Side-chain preferences of a minibinder against an ArsR family regulator

A tryptophan, large, flat and able to donate a hydrogen bond, is the most distinctive residue of the site considered here. It lies in a helix of the target, a DNA-binding transcriptional regulator of the ArsR family from Pseudomonadota, and the binder is a helical protein of 87 residues. All structures are modelled, and every effect is obtained by comparing predicted interfaces, with nothing measured.

Target sequence: MSDPFRALADESRRLLLDRLFAENGQSLVKLCDGLAMSRQAVSKHLAILEAANLIAVRKSGREKRHYLNPVPLAKIVRRWIGKFEDVRLVALLDTEAKPPIKRPSAPSRRRRLPASVR

Starting binder: SLEDYTEEDIENMSEEELRELAKEMLKEAIELEEKIEKRKYGENAPSKDYFEINLWVMERVIDAMSKNPLLFPANFFRELIKIYKKQ

Structure prediction before any mutation:
């Protein structure tokens, strides 16, 4: 299984992912539009992204469409948003209608907890 | 910078202002974590590229979250900012 961090380290691959962030489901031709890279170079980068599971490719008629796959990014998202799961629960609890949703193991992950946190 | 904003300022910000401030805060938090891990683990700490990729990903995640206000309302970003400000 290819390492998603190695795939993300290349600026050209991040540029292609940025295009998919802006508009998902693009063909190779559309992704090449306006880039200084050849179609062959873009195709090679997309293959690397697919091997790292950062994109999924689907046939739609005669063309292939490329879609962001967020699964390999989930650990990154959890690391930085996970520190703030309590923030999300507080925002939802502004309604006072629902009991809070807690993470039982969250305190052990917070190396920088403020003194005012229980 | 984050120290320039009171809680009253944060309560009065637009959704766009909150989104951009949240990105700035996350950048500062990741940079601080990089320093902490470098001090703790030395050469065993993740590389600078690792933290830069984390930042690149998280900036895009915040943009995507802001496009879904039913799941991530402005108050979510306000509370996120307030927690980072305390740290």
């Amino acid at each position: 299984m290819s390492d998603p961090f190695r795939a993300l380290a290349d600026e050209s691959r991040r540029l292609l992912l940025d295009r998919l962030f802006a508009e998902n489901g693009q063909s190779l031709v559309k992704l090449c539009d306006g880039l200084a890279m050849s179609r062959q170079a873009v195709s090679k980068h997309l293959a690397i992204l697919e091997a790292a599971n950062l994109i999924a490719v689907r046939k739609s008629g005669r063309e292939k469409r490329h879609y962001l796959n967020p699964v390999p990014l989930a650990k990154i998202v959890r690391r930085w948003i996970g520190k703030f799961e309590d923030v999300r629960l507080v925002a939802l609890l502004d309604t006072e209608a629902k009991p809070p949703i807690k993470r039982p193991s969250a305190p052990s992950r917070r190396r920088r907890l403020p003194a005012s946190v229980r | 910078s984050l120290e320039d904003y009171t809680e009253e300022d944060i309560e009065n910000m637009s959704e766009e202002e909150l989104r951009e401030l949240a990105k700035e805060m996350l950048k500062e938090a990741i940079e601080l974590e990089e320093k902490i891990e470098k001090r703790k683990y030395g050469e065993n700490a993740p590389s600078k590229d690792y933290f830069e990729i984390n930042l690149w990903v998280m900036e895009r995640v915040i943009d995507a979250m802001s496009k879904n206000p039913l799941l991530f309302p402005a108050n979510f970003f306000r509370e996120l900012i307030k927690i980072y400000k305390k740290q």

Initially, the binder's helices 2 and 3 meet at that tryptophan, target W80, beside target R79. Helix 3 continues across target L73, I76 and V77 towards R14, D18 and F21, while helix 4 rests near target F84. Each mutant is made from, and compared with, the best design so far, called the incumbent. Replacement positions always refer to the binder.

1. Replacing L to F at position 26 and W to Y at position 56 is predicted to strengthen binding. In helix 2, the leucine only grazes target W80, whereas phenylalanine packs against target W80 and I81. In helix 3, tyrosine gives up the tryptophan's packing on target L17 and F21 but stays against R14 and D18, adding hydrogen bonds to the R14 backbone and to D18. Fuller aromatic packing and a well-placed hydroxyl may both help, although the pose also shifts. This mutant becomes the incumbent.

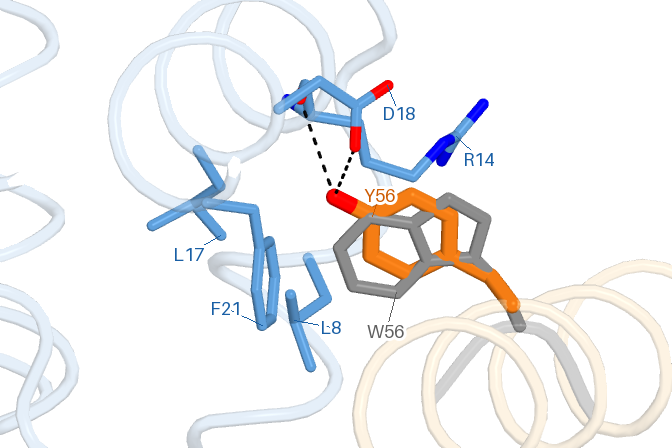
W to Y at position 56 is shown near target R14, L17, D18 and F21, with the old side chain gray, the new one orange and target residues blue. Each close-up shows one of several predicted models, with close polar atoms joined by dashes; the text counts only contacts that most of the models share.

2. Together, F to Q at position 76 and I to K at position 83 are predicted to be neutral. In helix 4, glutamine loses the phenylalanine's packing on target I81, L89, L92 and L93, and lysine trades packing on target D86 for a glancing contact with E85. The pose shifts, and the contacts do not explain why these losses cost so little. The incumbent stays.

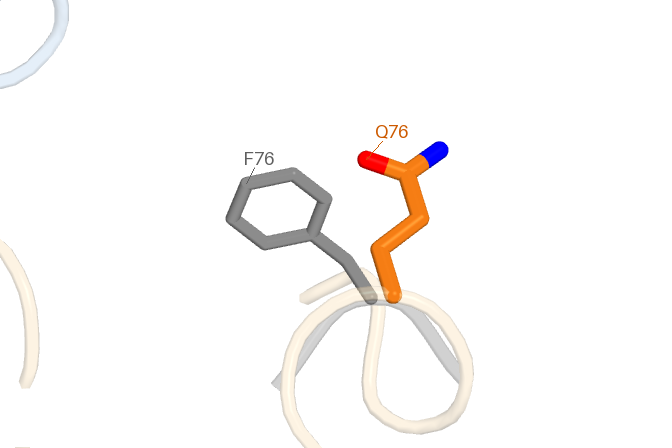
F to Q at position 76 is shown with the old binder laid onto the new pose and no target residue close enough to draw.

3. The calculation strongly disfavors I to L at position 30 with V to Y at position 57. Binder I30 packs on target W80, and binder V57 on target L73 and I76, but the mutant cannot be placed reliably. Tyrosine may be too large for the valine's hydrophobic seat, though the leucine could also contribute.

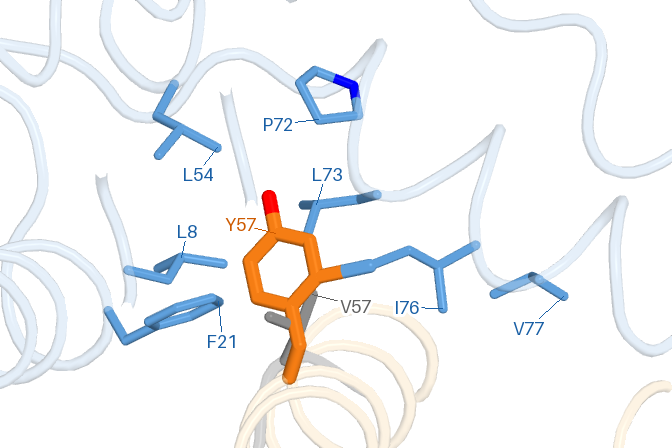
V to Y at position 57 is shown with target residues including L73, I76 and V77.

4. The combination of L to E at position 32 and F to Y at position 51 is computed to be favorable. Neither residue at position 32 touches the target consistently, and the new tyrosine in helix 3 only brushes target W80, so contacts explain little. A more polar surface may suit the binder's own helices. Both replacements are carried forward.

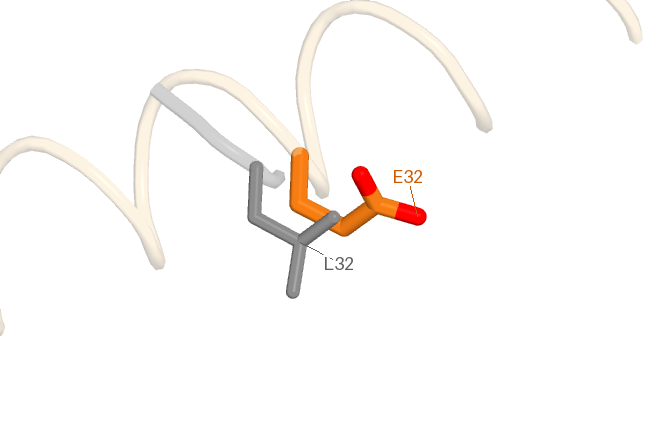
L to E at position 32 is shown, with no target residue close enough to draw.

5. A mutant with A to V at position 29, V to I at position 61 and M to Q at position 65 is favored by the calculation. Where alanine scarcely reaches target W80, valine packs on target W80 and K83. Isoleucine keeps the contact with target V77 and extends to L73, while position 65 makes no lasting contact before or after. Binder K67 also gains a hydrogen bond to the backbone of target A22. Modest enlargement of hydrophobic side chains plausibly fills spare room, and this mutant becomes the incumbent.

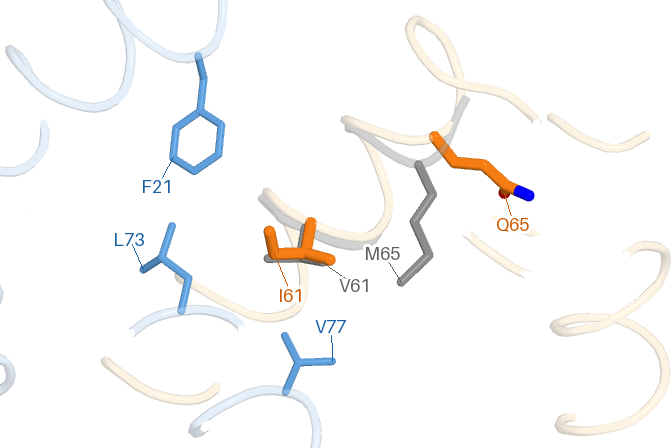
V to I at position 61 and M to Q at position 65 are shown with target F21, L73 and V77.

6. Introducing V to D at position 29 and M to Y at position 58 is predicted to weaken binding greatly. Both original residues pack on target W80, with the methionine also reaching target V77, and no trustworthy pose emerges without them. A charge against the indole ring, or a rigid ring replacing a flexible chain, could be responsible.

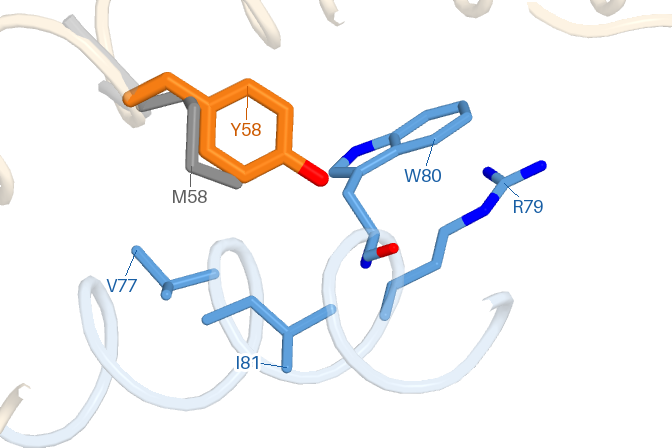
M to Y at position 58 is shown near target V77, W80 and I81, with the mutant laid onto the earlier pose.

7. Y to R at position 56, paired with L to P at position 71, is predicted to be highly deleterious. The model finds no convincing placement. Arginine removes the tyrosine's ring and hydroxyl and could bring a like charge close to target R14. Binder L71 has no stable target contact, but proline might distort its loop.

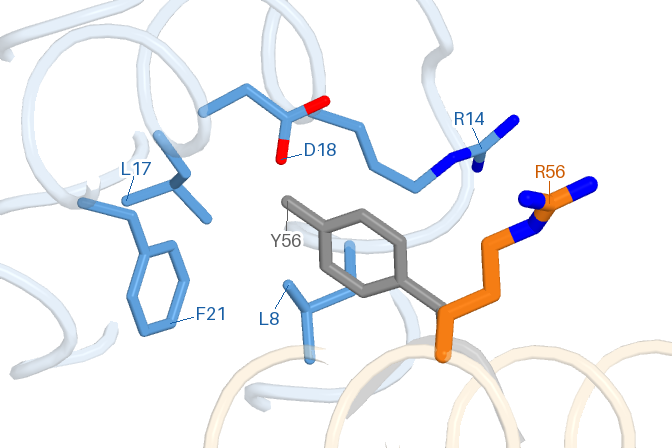
Y to R at position 56 is shown near target R14 and D18, with the mutant laid onto the earlier pose.

8. The replacements M to Y at position 25, E to Y at position 33 and K to Q at position 67 are predicted to diminish binding. Position 25 still packs on target F84. Tyrosine at 33 packs on target W80 and K83 but cannot form the glutamate's salt bridges to R79 and K83, and glutamine loses the bond to target A22. In the shifted pose, binder E37 and Y50 also release target R79, suggesting that added packing does not repay the lost polar contacts.

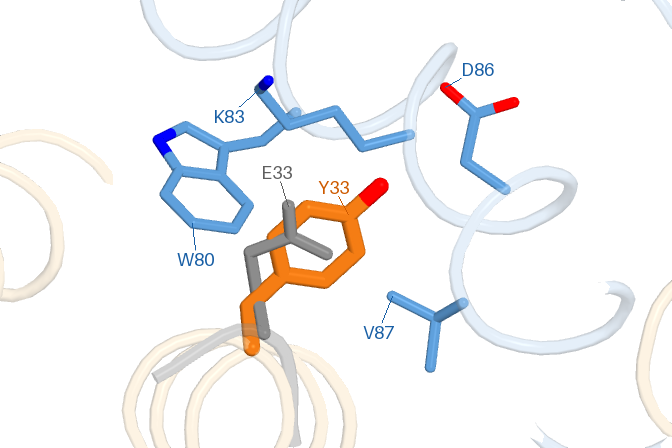
E to Y at position 33 is shown near target W80 and K83, with the old binder laid onto the new pose.

9. K to S at position 67 with L to K at position 80 is computed to be unfavorable. Serine, probably too short, loses the hydrogen bond to target A22. The new lysine in helix 4 retains the leucine's contact with target F84 but not with L89, and the pose moves. A charged side chain may suit this hydrophobic patch poorly.

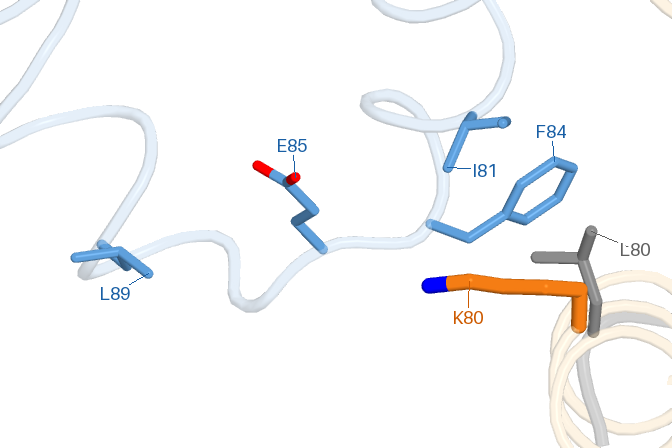
L to K at position 80 is shown with target I81, F84, E85 and L89.

10. Combining Y to Q at position 56, K to W at position 67 and A to E at position 74 is strongly disfavored by the calculation. Glutamine hydrogen-bonds to target R14 but loses the ring's packing and the bond to D18. Tryptophan exchanges the bond to target A22 for one to the F21 backbone and packs on target F21 and L68, while glutamate loses a faint contact with target L92. The pose shifts, and the new contacts apparently fail to compensate.

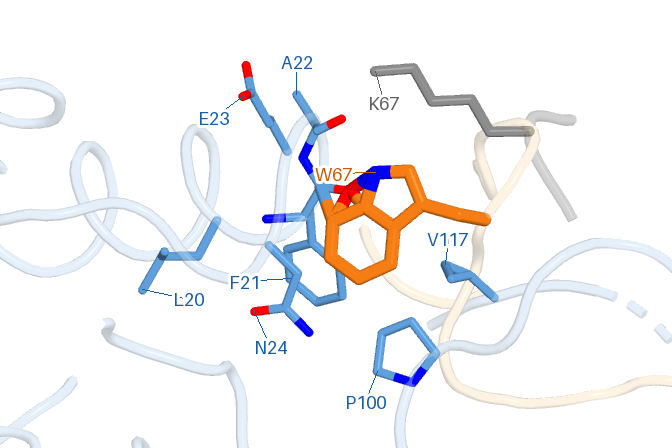
K to W at position 67 is shown near target F21, A22 and E23, with the old binder laid onto the new pose.

11. In the loop preceding helix 4, L to A at position 70 and P to V at position 73 are predicted to diminish binding sharply. Position 70 stays clear of the target, but valine loses the proline's packing on target L92 and L93. As the pose changes, binder F76 leaves target L89 and binder L80 leaves target F84. The original loop may help to position helix 4.

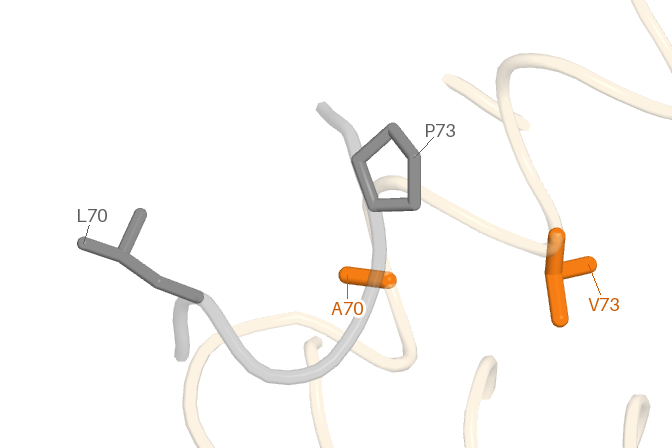
P to V at position 73 and L to A at position 70 are shown with the old binder laid onto the new pose and no target residue close enough to draw.

12. N to E at position 54 alongside Y to F at position 56 is computed to be very unfavorable. Glutamate preserves the asparagine's packing on target F5, I76 and W80 and its hydrogen bond to W80. It also pairs with target R79, but binder E33 loses that partner. Phenylalanine still packs on target R14 and D18, without hydrogen bonds. Either the missing hydroxyl or a charge in hydrophobic surroundings could account for the result.

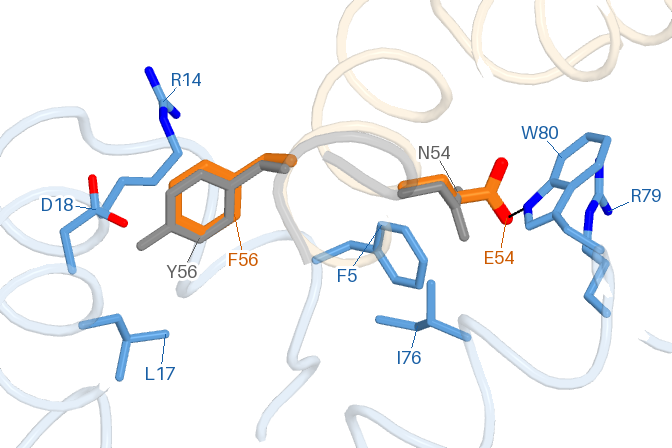
N to E at position 54 and Y to F at position 56 are shown with target residues including R14, D18, R79 and W80.

13. With F to Y at position 26 and F to K at position 72, binding is predicted to weaken markedly. Tyrosine packs on target W80 and F84 just as phenylalanine does, and lysine loses only a slight touch on target I81. Binder N54 and K67 lose contact with target I76 and A22, respectively, but these changes hardly explain so large an effect.

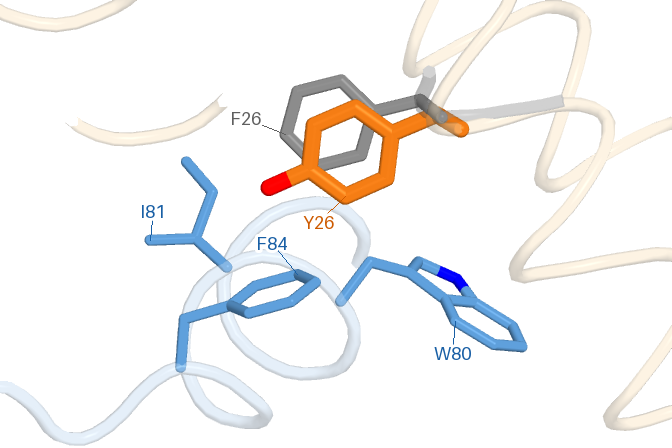
F to Y at position 26 is shown with target W80, I81 and F84.

14. The set F to M at position 26, Y to L at position 50 and I to N at position 53 is predicted to be severely deleterious. No dependable pose results. Besides removing a ring from target W80 and F84, it disturbs the start of helix 3, where binder Y50 packs on target F5 and hydrogen-bonds to R79, and binder I53 covers target F5, L8 and A9. Polar asparagine seems a poor match for that nonpolar surface.

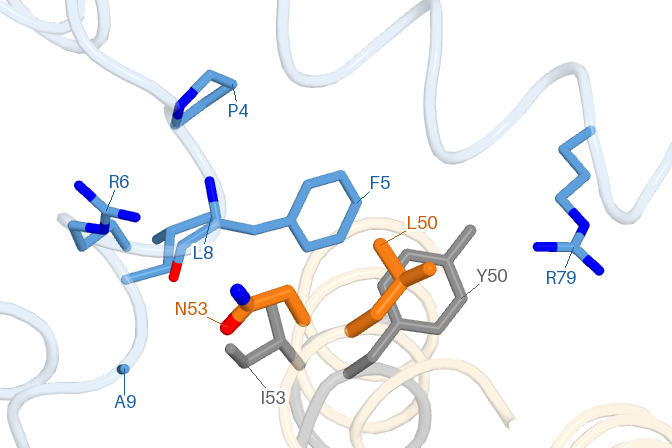
I to N at position 53 and Y to L at position 50 are shown near target F5, L8, A9 and R79, with the mutant laid onto the earlier pose.

15. The calculation heavily disfavors Y to F at position 51, N to E at position 54 and L to I at position 71. Binder Y51 packs on target W80 in the incumbent, but phenylalanine does not, and glutamate retains only target F5. Isoleucine gains packing on target P70 and a backbone hydrogen bond to target R78. In this altered pose, binder M25 and F26 also leave target F84, so the binder appears to have slid from its seat around the tryptophan.

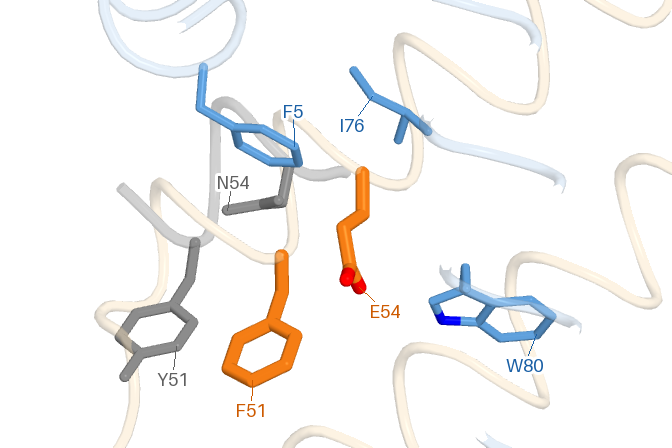
N to E at position 54 and Y to F at position 51 are shown with target F5, I76 and W80.

16. Making N to D at position 54 and Y to W at position 56 is predicted to be deleterious. Aspartate keeps target I76 and W80, loses F5 and forms a salt bridge with R79, which binder E33 again relinquishes. Tryptophan reaches target L17 but lacks the tyrosine's hydrogen bonds. As in mutant 12, an acid at 54 seems merely to displace an existing salt bridge.

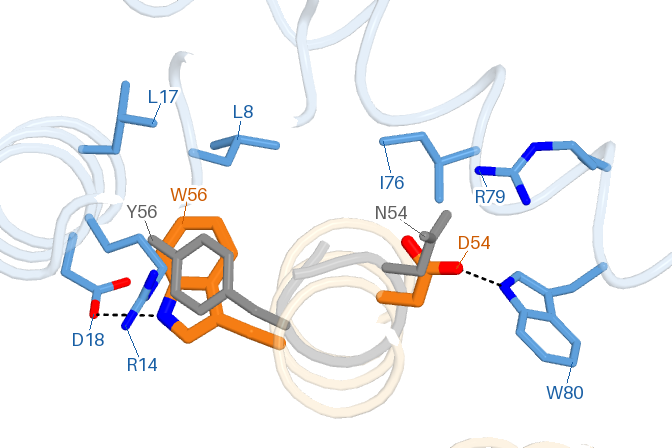
Y to W at position 56 and N to D at position 54 are shown with target residues including R14, D18, R79 and W80.

17. F to L at position 26 together with N to H at position 54 is predicted to weaken binding substantially. Leucine loses target F84 and only skims W80. Histidine preserves the hydrogen bond to target W80 and the packing on I76 and W80, but loses F5, and the pose shifts. The loss of aromatic packing at 26 is a plausible cause, consistent with mutant 1, though it is not isolated.

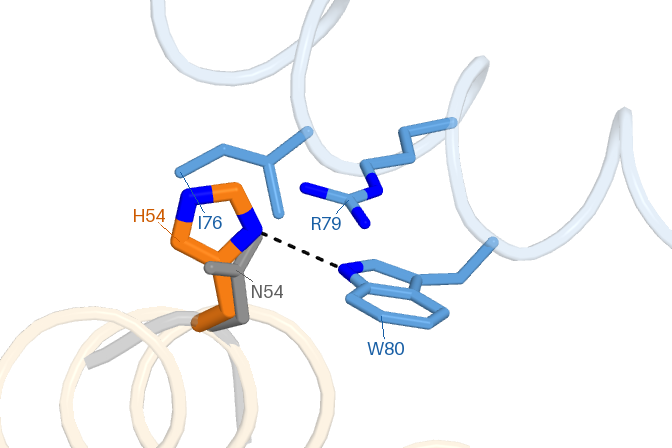
N to H at position 54 is shown near target I76, R79 and W80, with the old binder laid onto the new pose.

18. Changing R to L at position 60 and K to Y at position 86 is disfavored by the calculation. Leucine retains the arginine's packing on target F21 but forfeits its salt bridge to D18. Tyrosine removes a like charge near target R88 and makes no lasting contact. The salt bridge is probably worth more than the relief from repulsion.

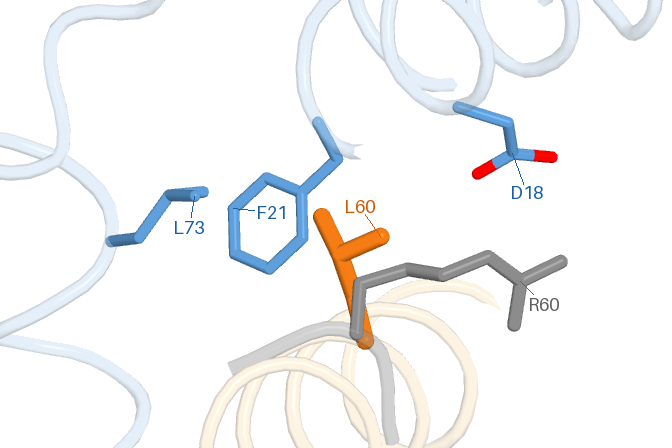
R to L at position 60 is shown with target D18, F21 and L73.

The best design is mutant 5, which also carries the replacements of mutants 1 and 4. Its interface is modelled with confidence, and it is predicted to bind far more strongly than the starting design.

Final binder: SLEDYTEEDIENMSEEELRELAKEMFKEVIEEEEKIEKRKYGENAPSKDYYEINLYVMERIIDAQSKNPLLFPANFFRELIKIYKKQ

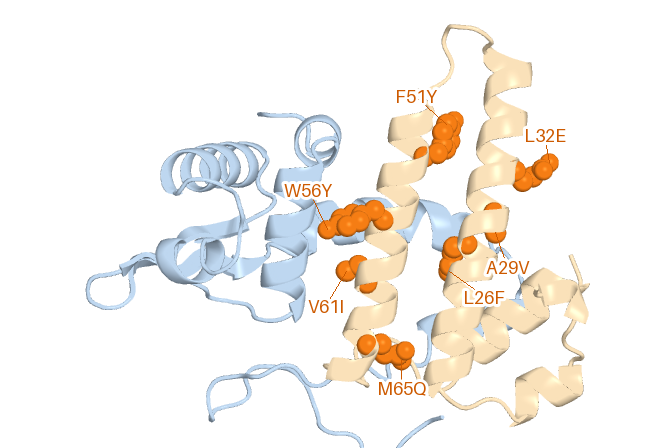
The final complex is shown with the target pale blue, the binder pale orange and side chains that differ from the start as orange spheres.

Because replacements come in groups, preferences at single positions remain inferences. The predictions favor enclosing target W80 with binder F26, V29, I30, Y51 and M58, together with a neutral, hydrogen-bonding asparagine at 54. Along helix 3, they favor aliphatic side chains at 53, against target F5, L8 and A9, and at 57 and 61, against target L73, I76 and V77. The preferred polar contacts join binder E33, E37 and Y50 to target R79, binder Y56 to target R14 and D18, binder R60 to target D18, and binder K67 to the backbone of target A22. Binder P73 and L80 cover the patch formed by target F84, L89, L92 and L93, where binder F76 appears more dispensable. The calculations argue against charges at 29 and 54, bulky rings at 57 and 58, giving up F26 or Y56, and trading established salt bridges for extra packing.